Designing a minibinder against shikimate kinase

A tryptophan on one of the target's helices is the most distinctive residue of this site, which also takes in a glycine-rich loop and many charged side chains. The target is shikimate kinase from an Acidimicrobiia bacterium, and the binder is a helical protein of 91 residues.

Target sequence: MNLWLVGMMGSGKTTVGRVVAARTDRPFRDVDLIVAERLGTSIPDLWQRDGEDSFRAIESAIIGELASGSGAIISTGGGAILREGNRNAMRRTGTVVWLQATAPVLASRVGGSLDRPVLGGGGEGRLAELLEDRAAAYEEAAHHTVNTDGRTPAEVADEVAAWV

Starting binder sequence: MSEEELEELVEKSNEYVEEQFEYFFEKMGDEKDPDKFFMFLFEAAENLQDEFIAKIMDMGGDDVEEIFERFEDNFNDAFNSVVERYEEKQQ

Predicted structure:
Amino acid sequence: MNLWLVGMMGSGKTTVGRVVAARTDRPFRDVDLIVAERLGTSIPDLWQRDGEDSFRAIESAIIGELASGSGAIISTGGGAILREGNRNAMRRTGTVVWLQATAPVLASRVGGSLDRPVLGGGGEGRLAELLEDRAAAYEEAAHHTVNTDGRTPAEVADEVAAWV
Amino acid sequence: MSEEELEELVEKSNEYVEEQFEYFFEKMGDEKDPDKFFMFLFEAAENLQDEFIAKIMDMGGDDVEEIFERFEDNFNDAFNSVVERYEEKQQ
């Protein structure tokens, strides 16, 4: 069985996932890195050339490849859960953990701090909208939800490792 | 690593991050749909961040936390610059 980490950008999936992998002596896989390595091109080039659907198709193909294996800790991109096929593949082949955070916390981790609201002009609002649009999909995909607000990656990893 | 090696690594990493965000803006800055622009931006930023985290953690050693902290500061500044430039064009 695999452990699948899902959640928005800024939730700490890769950092938490690498800590969990080390603590459980399991390989770590990052879908976003595998996409980048396989394509040998930047995400802007792919999106501009072939559109969002092409990126999502490659993302889904890689998720399907990882789902055919077992025993890995797998970090997924924030939008991977948008396709029902991806959610189904993850749930069939492992435990899905949603690393949950509120939009202000996510924004502070990605584009600024709560006391320096650079994203307040639009970025935090966009991130909140994206989270609102995706929340049902995260909830449907997840076997467990771990709130990350105010917690270190090590504290989060302790809880997540229990389901490995 | 020596302090000189650390500074060079941080400088090269910062230049790479800045180049990647500038390239993103060059390709996507004229996108008329803000929802599409931000969706693309967040996906590209997550990918770039994951790439750099993997490189730092693979190096290991006593400097990992300092490198990561310096990376985050520059990464966030470059990201926010792209957001600000895009929003200015929409007005």

The complexes described here are models, and every binding outcome is a prediction drawn from them rather than a measurement. Each mutant is made from the best design so far and compared with it. All replacements are in the binder.

1. Q: What do D50S/E69N do to the starting design? A: The predicted effect is positive, and both replacements are kept. On binder helix 2, D50 hydrogen-bonds to target T14 but crowds two like charges, target D30 and D32. Serine keeps the T14 bond and adds one to D30, so relief of repulsion is a plausible explanation. Position 69, on helix 3, has no steady contact before or after, though its contribution is not tested separately.

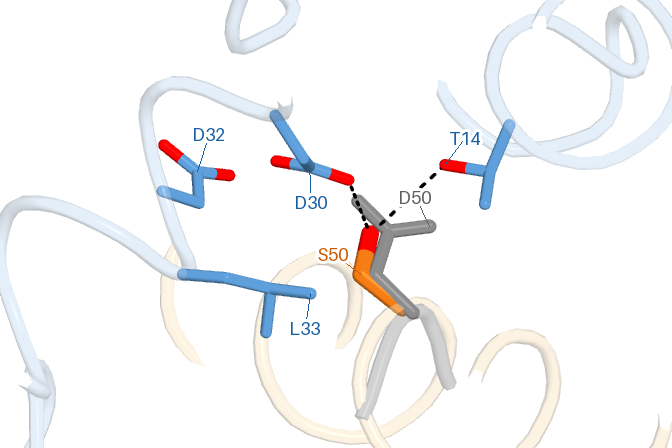
D50S beside target T14, D30, D32 and L33, with the old side chain gray, the new one orange and target residues blue. Throughout, dashed lines are the polar contacts of just the one model drawn; the discussion ignores those that don't recur across predictions.

2. Q: How does A45P/E51D fare? A: This mutant is far less likely to bind, by the model, and is dropped. Binder A45 rests against target M9, while E51 only grazes target L33. The mutant has no reliable placement on the target. Proline lacks the backbone NH that a helix needs and may distort helix 2, but E51D could share the blame.

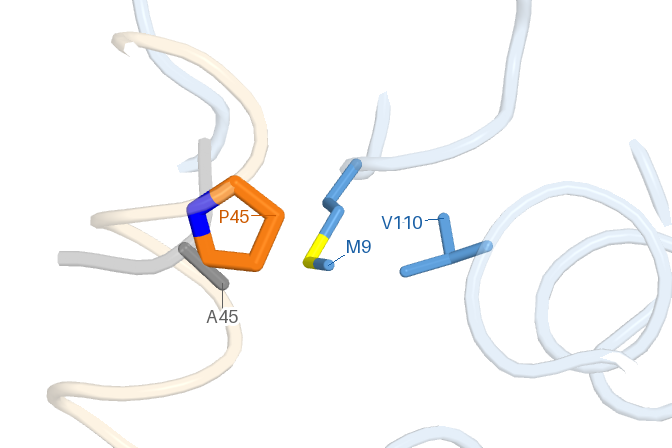
A45P with target M9 and V110.

3. Q: What happens with F79W, on helix 3? A: The predicted effect is strongly negative, so phenylalanine stays. Binder F79 lies against target M9 and V110. With tryptophan the model finds no convincing complex, leaving no new contacts to inspect. The larger ring may be hard to accommodate among its present neighbors.

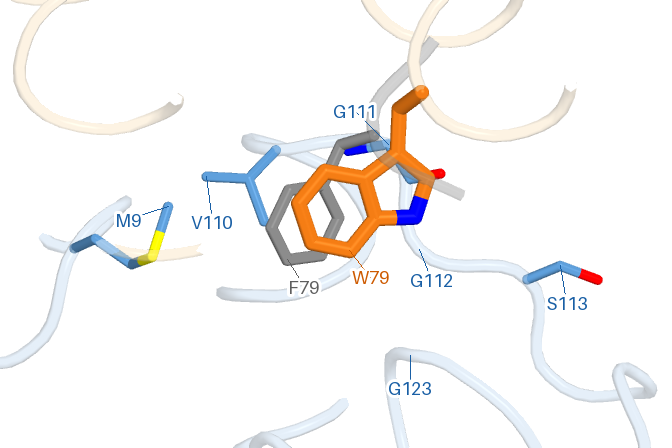
F79W with target M9, V110, G111 and G123.

4. Q: What does N47V change? A: By the score it is about level, and it is not adopted. Binder N47, on helix 2, touches target I43, and valine touches both I43 and D32. Elsewhere binder M28 and K36 reach target W47, while binder E43 loses its contact with that ring and its bond to the target's G79 backbone. Gains and losses may cancel.

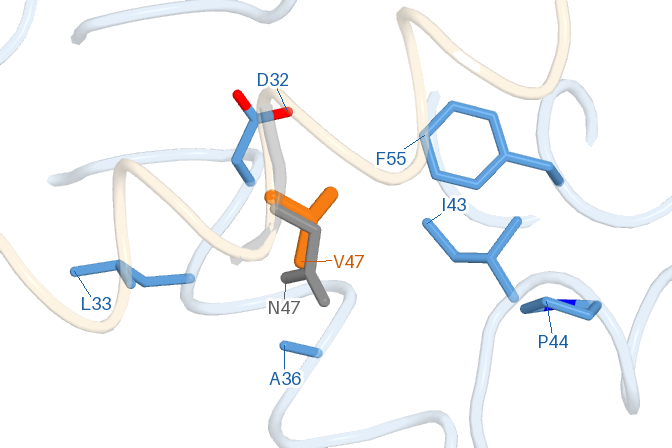
N47V with target D32, L33, A36 and I43.

5. Q: What comes of D35K/E46D/N76F? A: The mutant is superior by the score, and all three carry forward. On helix 2, K35 gives up the salt bridge that D35 makes with target R126. The shorter D46 retains the salt bridge to target K13 and the bond to the target's G78 backbone, and remains near the like-charged target D32. On helix 3, F76 settles against target G10 and R109, where asparagine makes only glancing contact. That added packing may help, but no replacement can be credited alone.

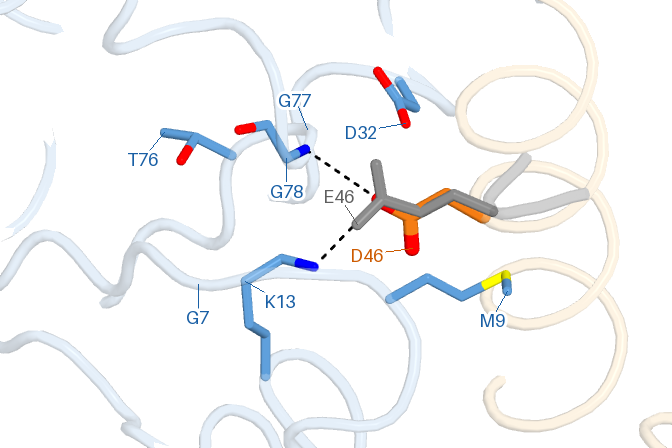
E46D with target M9, K13, D32 and G78.

6. Q: And A54N, farther along helix 2? A: The binder is more likely to bind, by the model, and this becomes the best design so far. Alanine scarcely reaches target R18. Asparagine hydrogen-bonds to both R18 and target D30 and leans on target L33. A neutral amide can donate and accept hydrogen bonds, which probably suits a spot between opposite charges.

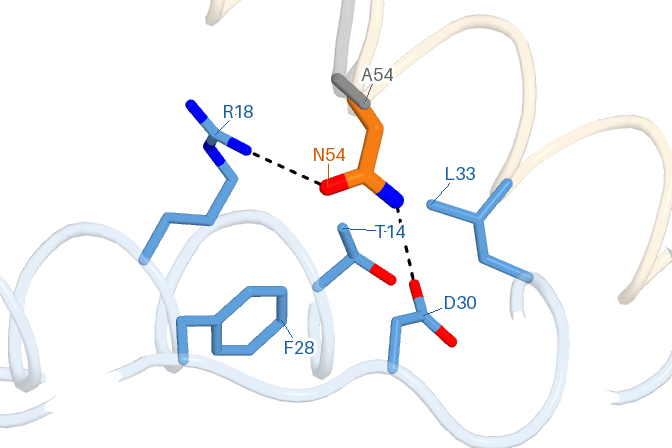
A54N with target R18, D30 and L33.

7. Q: What is the effect of Y23Q, on helix 1? A: The predicted effect is negative, and tyrosine is retained. Binder Y23 lies against target D45 and hydrogen-bonds to it, whereas glutamine holds no lasting contact. Although it is polar, glutamine seems to lack the reach and rigidity needed here.

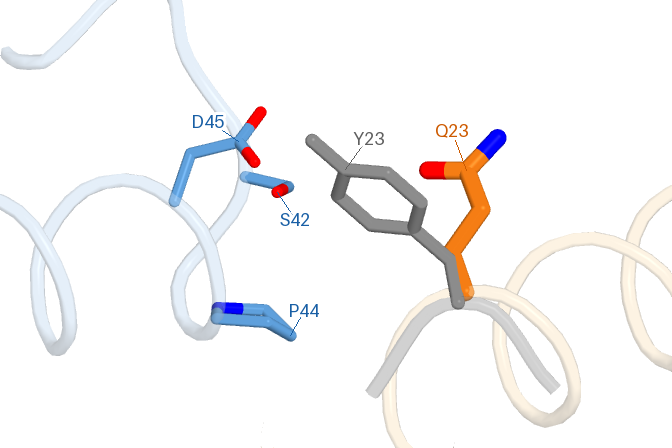
Y23Q with target S42, P44 and D45.

8. Q: What about the neighboring F24L? A: The prediction is essentially unchanged, so F24 remains. Either side chain packs against target P44. This suggests that the proline needs a nonpolar partner at this position, but not necessarily an aromatic one.

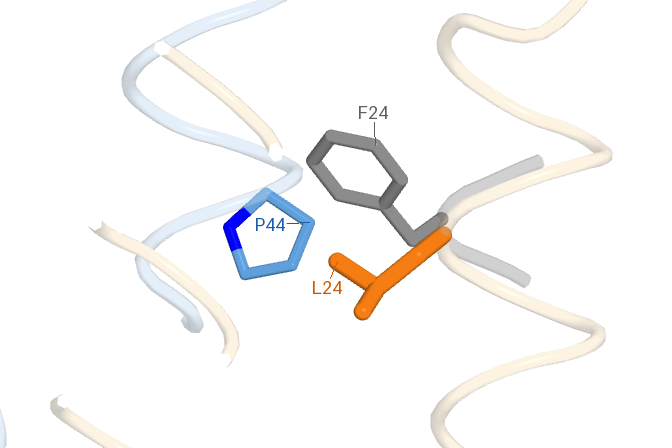
F24L with target P44.

9. Q: What does P34D do on helix 2? A: The predicted effect is neutral, and the replacement is set aside. Proline only brushes target R126, while aspartate forms a salt bridge with it. An ion pair at the edge of an interface may earn little, since both charges are already comfortable in water.

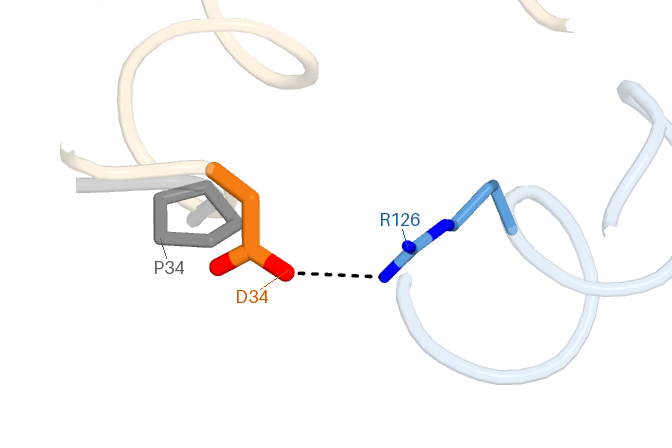
P34D with target R126.

10. Q: How does F79W fare in the current design? A: This time the mutant is superior by the score, and it is kept. Phenylalanine contacts target M9 and V110. Tryptophan keeps M9, reaches target G123 and L127, and hydrogen-bonds to the G123 backbone, which phenylalanine cannot do. Binder F42 also gains target M8, G78 and R134 while leaving R126. Since mutant 3, the design has acquired D35K/E46D/N76F/A54N. These presumably let the larger ring fit, though which of them matters is unknown.

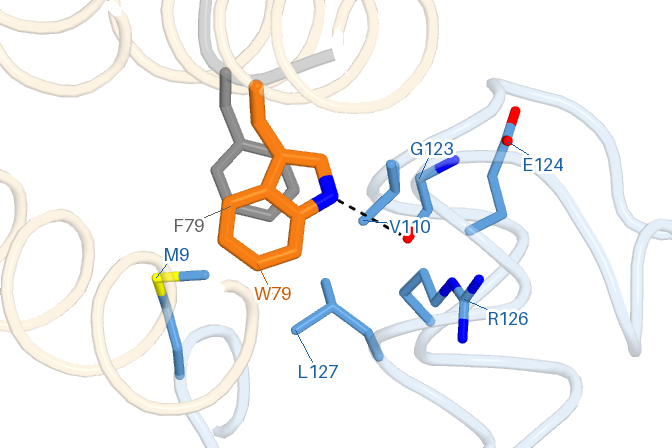
F79W with target M9, V110, G123 and L127.

11. Q: What follows from Y23L? A: By the model it is less likely to bind, and it is discarded. Binder Y23 now hydrogen-bonds to target S42 and D45 and rests on target P44. Leucine sustains none of these contacts. Together with Y23Q, this suggests that the position benefits from a ring and a polar tip in the same side chain.

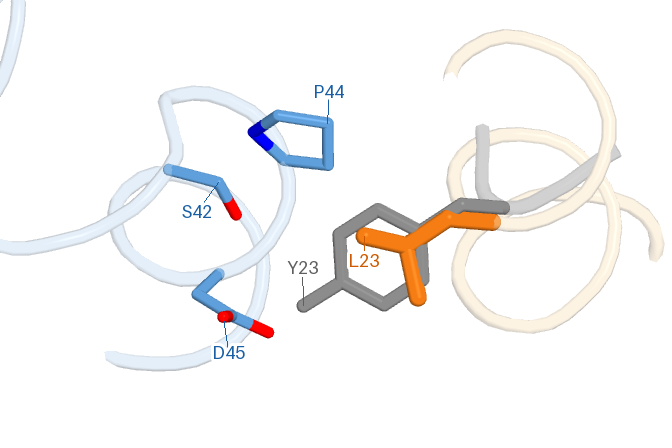
Y23L with target S42, P44 and D45.

12. Q: Where does D46Y/N54D lead? A: The predicted effect is severely negative, and neither replacement survives. No dependable complex emerges. Tyrosine removes the charge that pairs with target K13 and brings bulk to the backbone around target G78. Aspartate at 54 can no longer donate a side-chain hydrogen bond to target D30 and may repel it. Either change could be responsible.

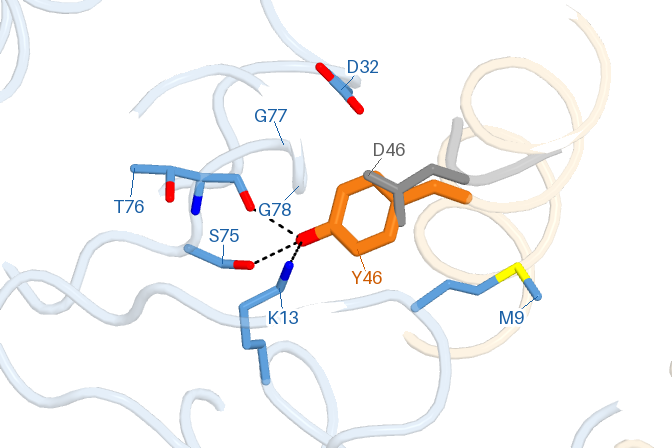
D46Y with target M9, K13, D32 and G78.

13. Q: What do E43W/V83S do? A: The pair is far inferior by the score and is rejected. Binder E43, on helix 2, forms salt bridges with target R56 and R134 and bonds to the target's G79 backbone, despite the nearby target E59. Tryptophan packs against target I43, F55 and R56 but supplies none of those polar links. On helix 3, serine largely gives up valine's contact with target G122 and G123. The lost salt bridges are a likely cost, though their share is not isolated.

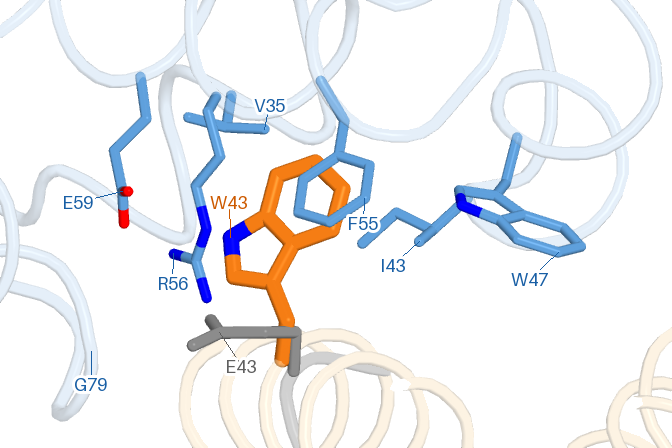
E43W with target I43, W47, F55 and R56.

14. Q: How does F40L/N47R/E87Q compare? A: It is less likely to bind, by the model, so the best design so far stands. Binder L40 keeps target W47 but loses P44. R47 trades a bond to the target's D32 backbone for salt bridges with target D32 and E59. Q87, on helix 3, exchanges a salt bridge with target R126 for a bond to the target's G121 backbone. Binder F42 also loses the contacts it gained in mutant 10. The new ion pairs apparently do not offset the combined losses.

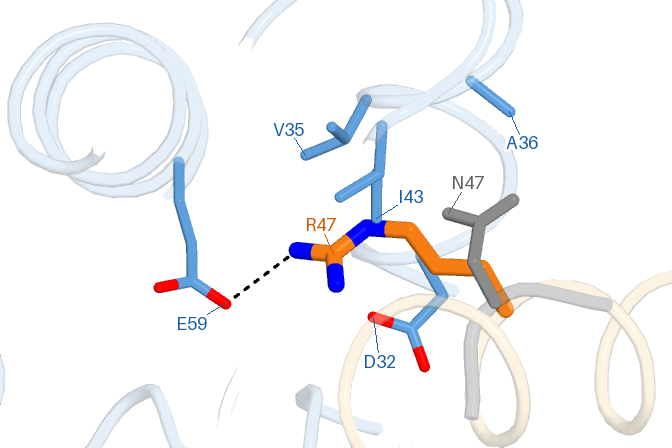
N47R with target D32, I43 and E59.

15. Q: What is the result of F38Y, on helix 2? A: The predicted effect is sharply negative, and F38 stays. Both rings lie against target R126, and the added hydroxyl gains no hydrogen bond to the target. Binder W79 loses its bond to the target's G123 backbone, which hints at a local disturbance, but the contacts do not explain so large a drop.

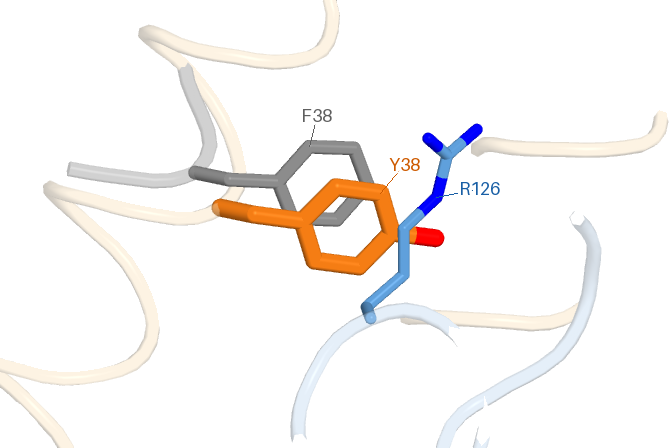
F38Y with target R126.

16. Q: What does N54F bring? A: This mutant is much less likely to bind, by the model, and is not kept. Phenylalanine cannot make asparagine's hydrogen bonds to target R18 and D30, and the binder has no trustworthy docked position. Alanine also lacks those bonds yet allows a complex, so bulk beside these charges is probably part of the problem.

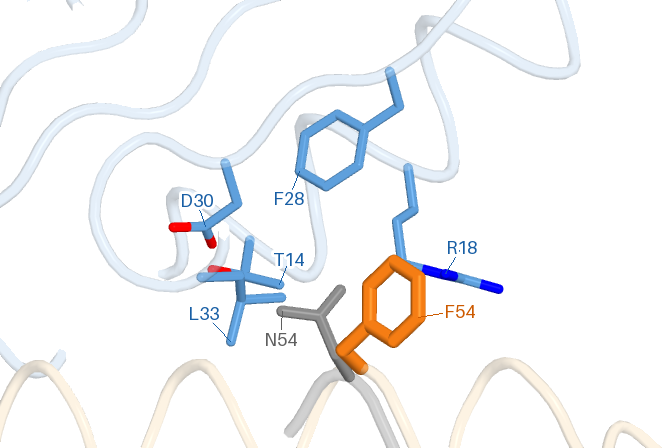
N54F with target R18, D30 and L33.

17. Q: How does A45D/Q49H/F76Y turn out? A: By the score it is greatly inferior, and all three are dropped. Binder D45 loses alanine's packing on target M9, and H49, like the glutamine before it, hardly meets the target. Y76 leaves target V110 for G111, P117 and L119. The whole binder shifts, and its K27 loses target P44 and D45. A charge beside the nonpolar M9 is one possible cause among the three replacements.

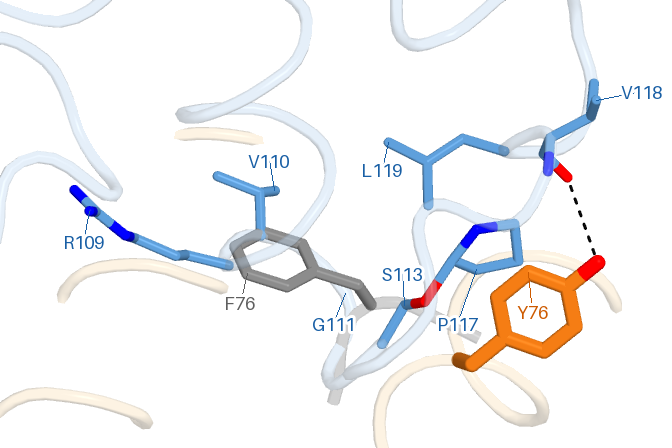
F76Y with target V110, G111, P117 and L119.

18. Q: What happens with N47V/E84S? A: The predicted effect is positive, and both are adopted. Valine gives up the bond to the target's D32 backbone but keeps packing on target D32 and I43. Binder M39 gains target E52 and L82, and binder E51 gains target L33. Position 84, on helix 3, has no steady contact in either form. N47V alone is neutral in mutant 4, so the gain could reflect E84S, the changed background or both.

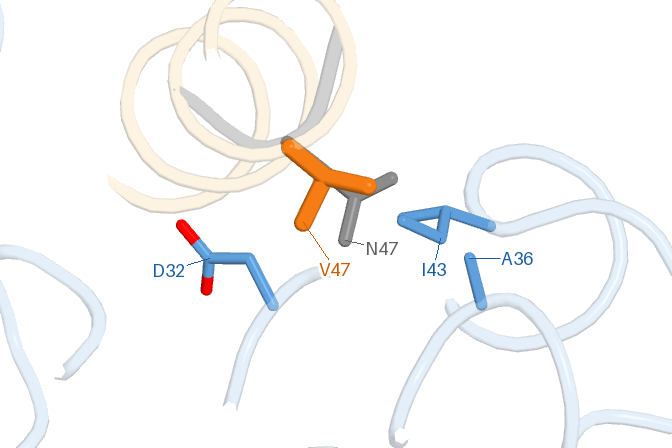
N47V with target D32, A36 and I43.

Mutant 18 is the best design overall. It carries D35K/E46D/N47V/D50S/A54N/E69N/N76F/F79W/E84S, has a confidently modeled interface, and is predicted to be far more likely to bind than the starting design.

Final binder sequence: MSEEELEELVEKSNEYVEEQFEYFFEKMGDEKDPKKFFMFLFEAADVLQSEFINKIMDMGGDDVEEIFNRFEDNFFDAWNSVVSRYEEKQQ

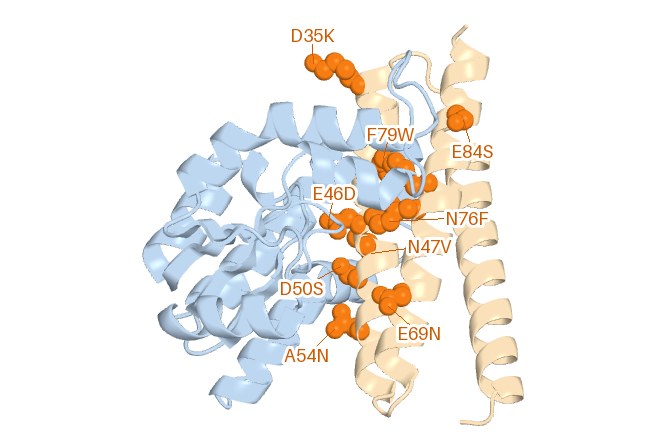
The whole final complex, with the target pale blue, the binder pale orange and side chains that differ from the start as orange spheres.

The predictions favor a binder whose helix 2 matches the target's charges closely. Acidic side chains at binder 43 and 46 meet target R56, R134 and K13. Near target D30 and D32, the favored design is uncharged and compact, with valine at 47, serine at 50 and asparagine at 54. The asparagine, which links target R18 and D30, has the most direct support.

Nonpolar packing surrounds these polar contacts. Binder M39 and F40 cover target W47, while F42, A45 and W79 gather around target M9. Tryptophan is favored at 79 only in the later background, where it also bonds to the target's G123 backbone. The models prefer phenylalanine at 38 and tyrosine at 23, and accept either phenylalanine or leucine at 24.

The clearest things to avoid are phenylalanine at 54, tyrosine at 38, and glutamine or leucine at 23. Proline or aspartate at 45 and large aromatics at 43 or 46 also look unfavorable, though they appear only alongside other replacements. An extra salt bridge does not by itself ensure better predicted binding.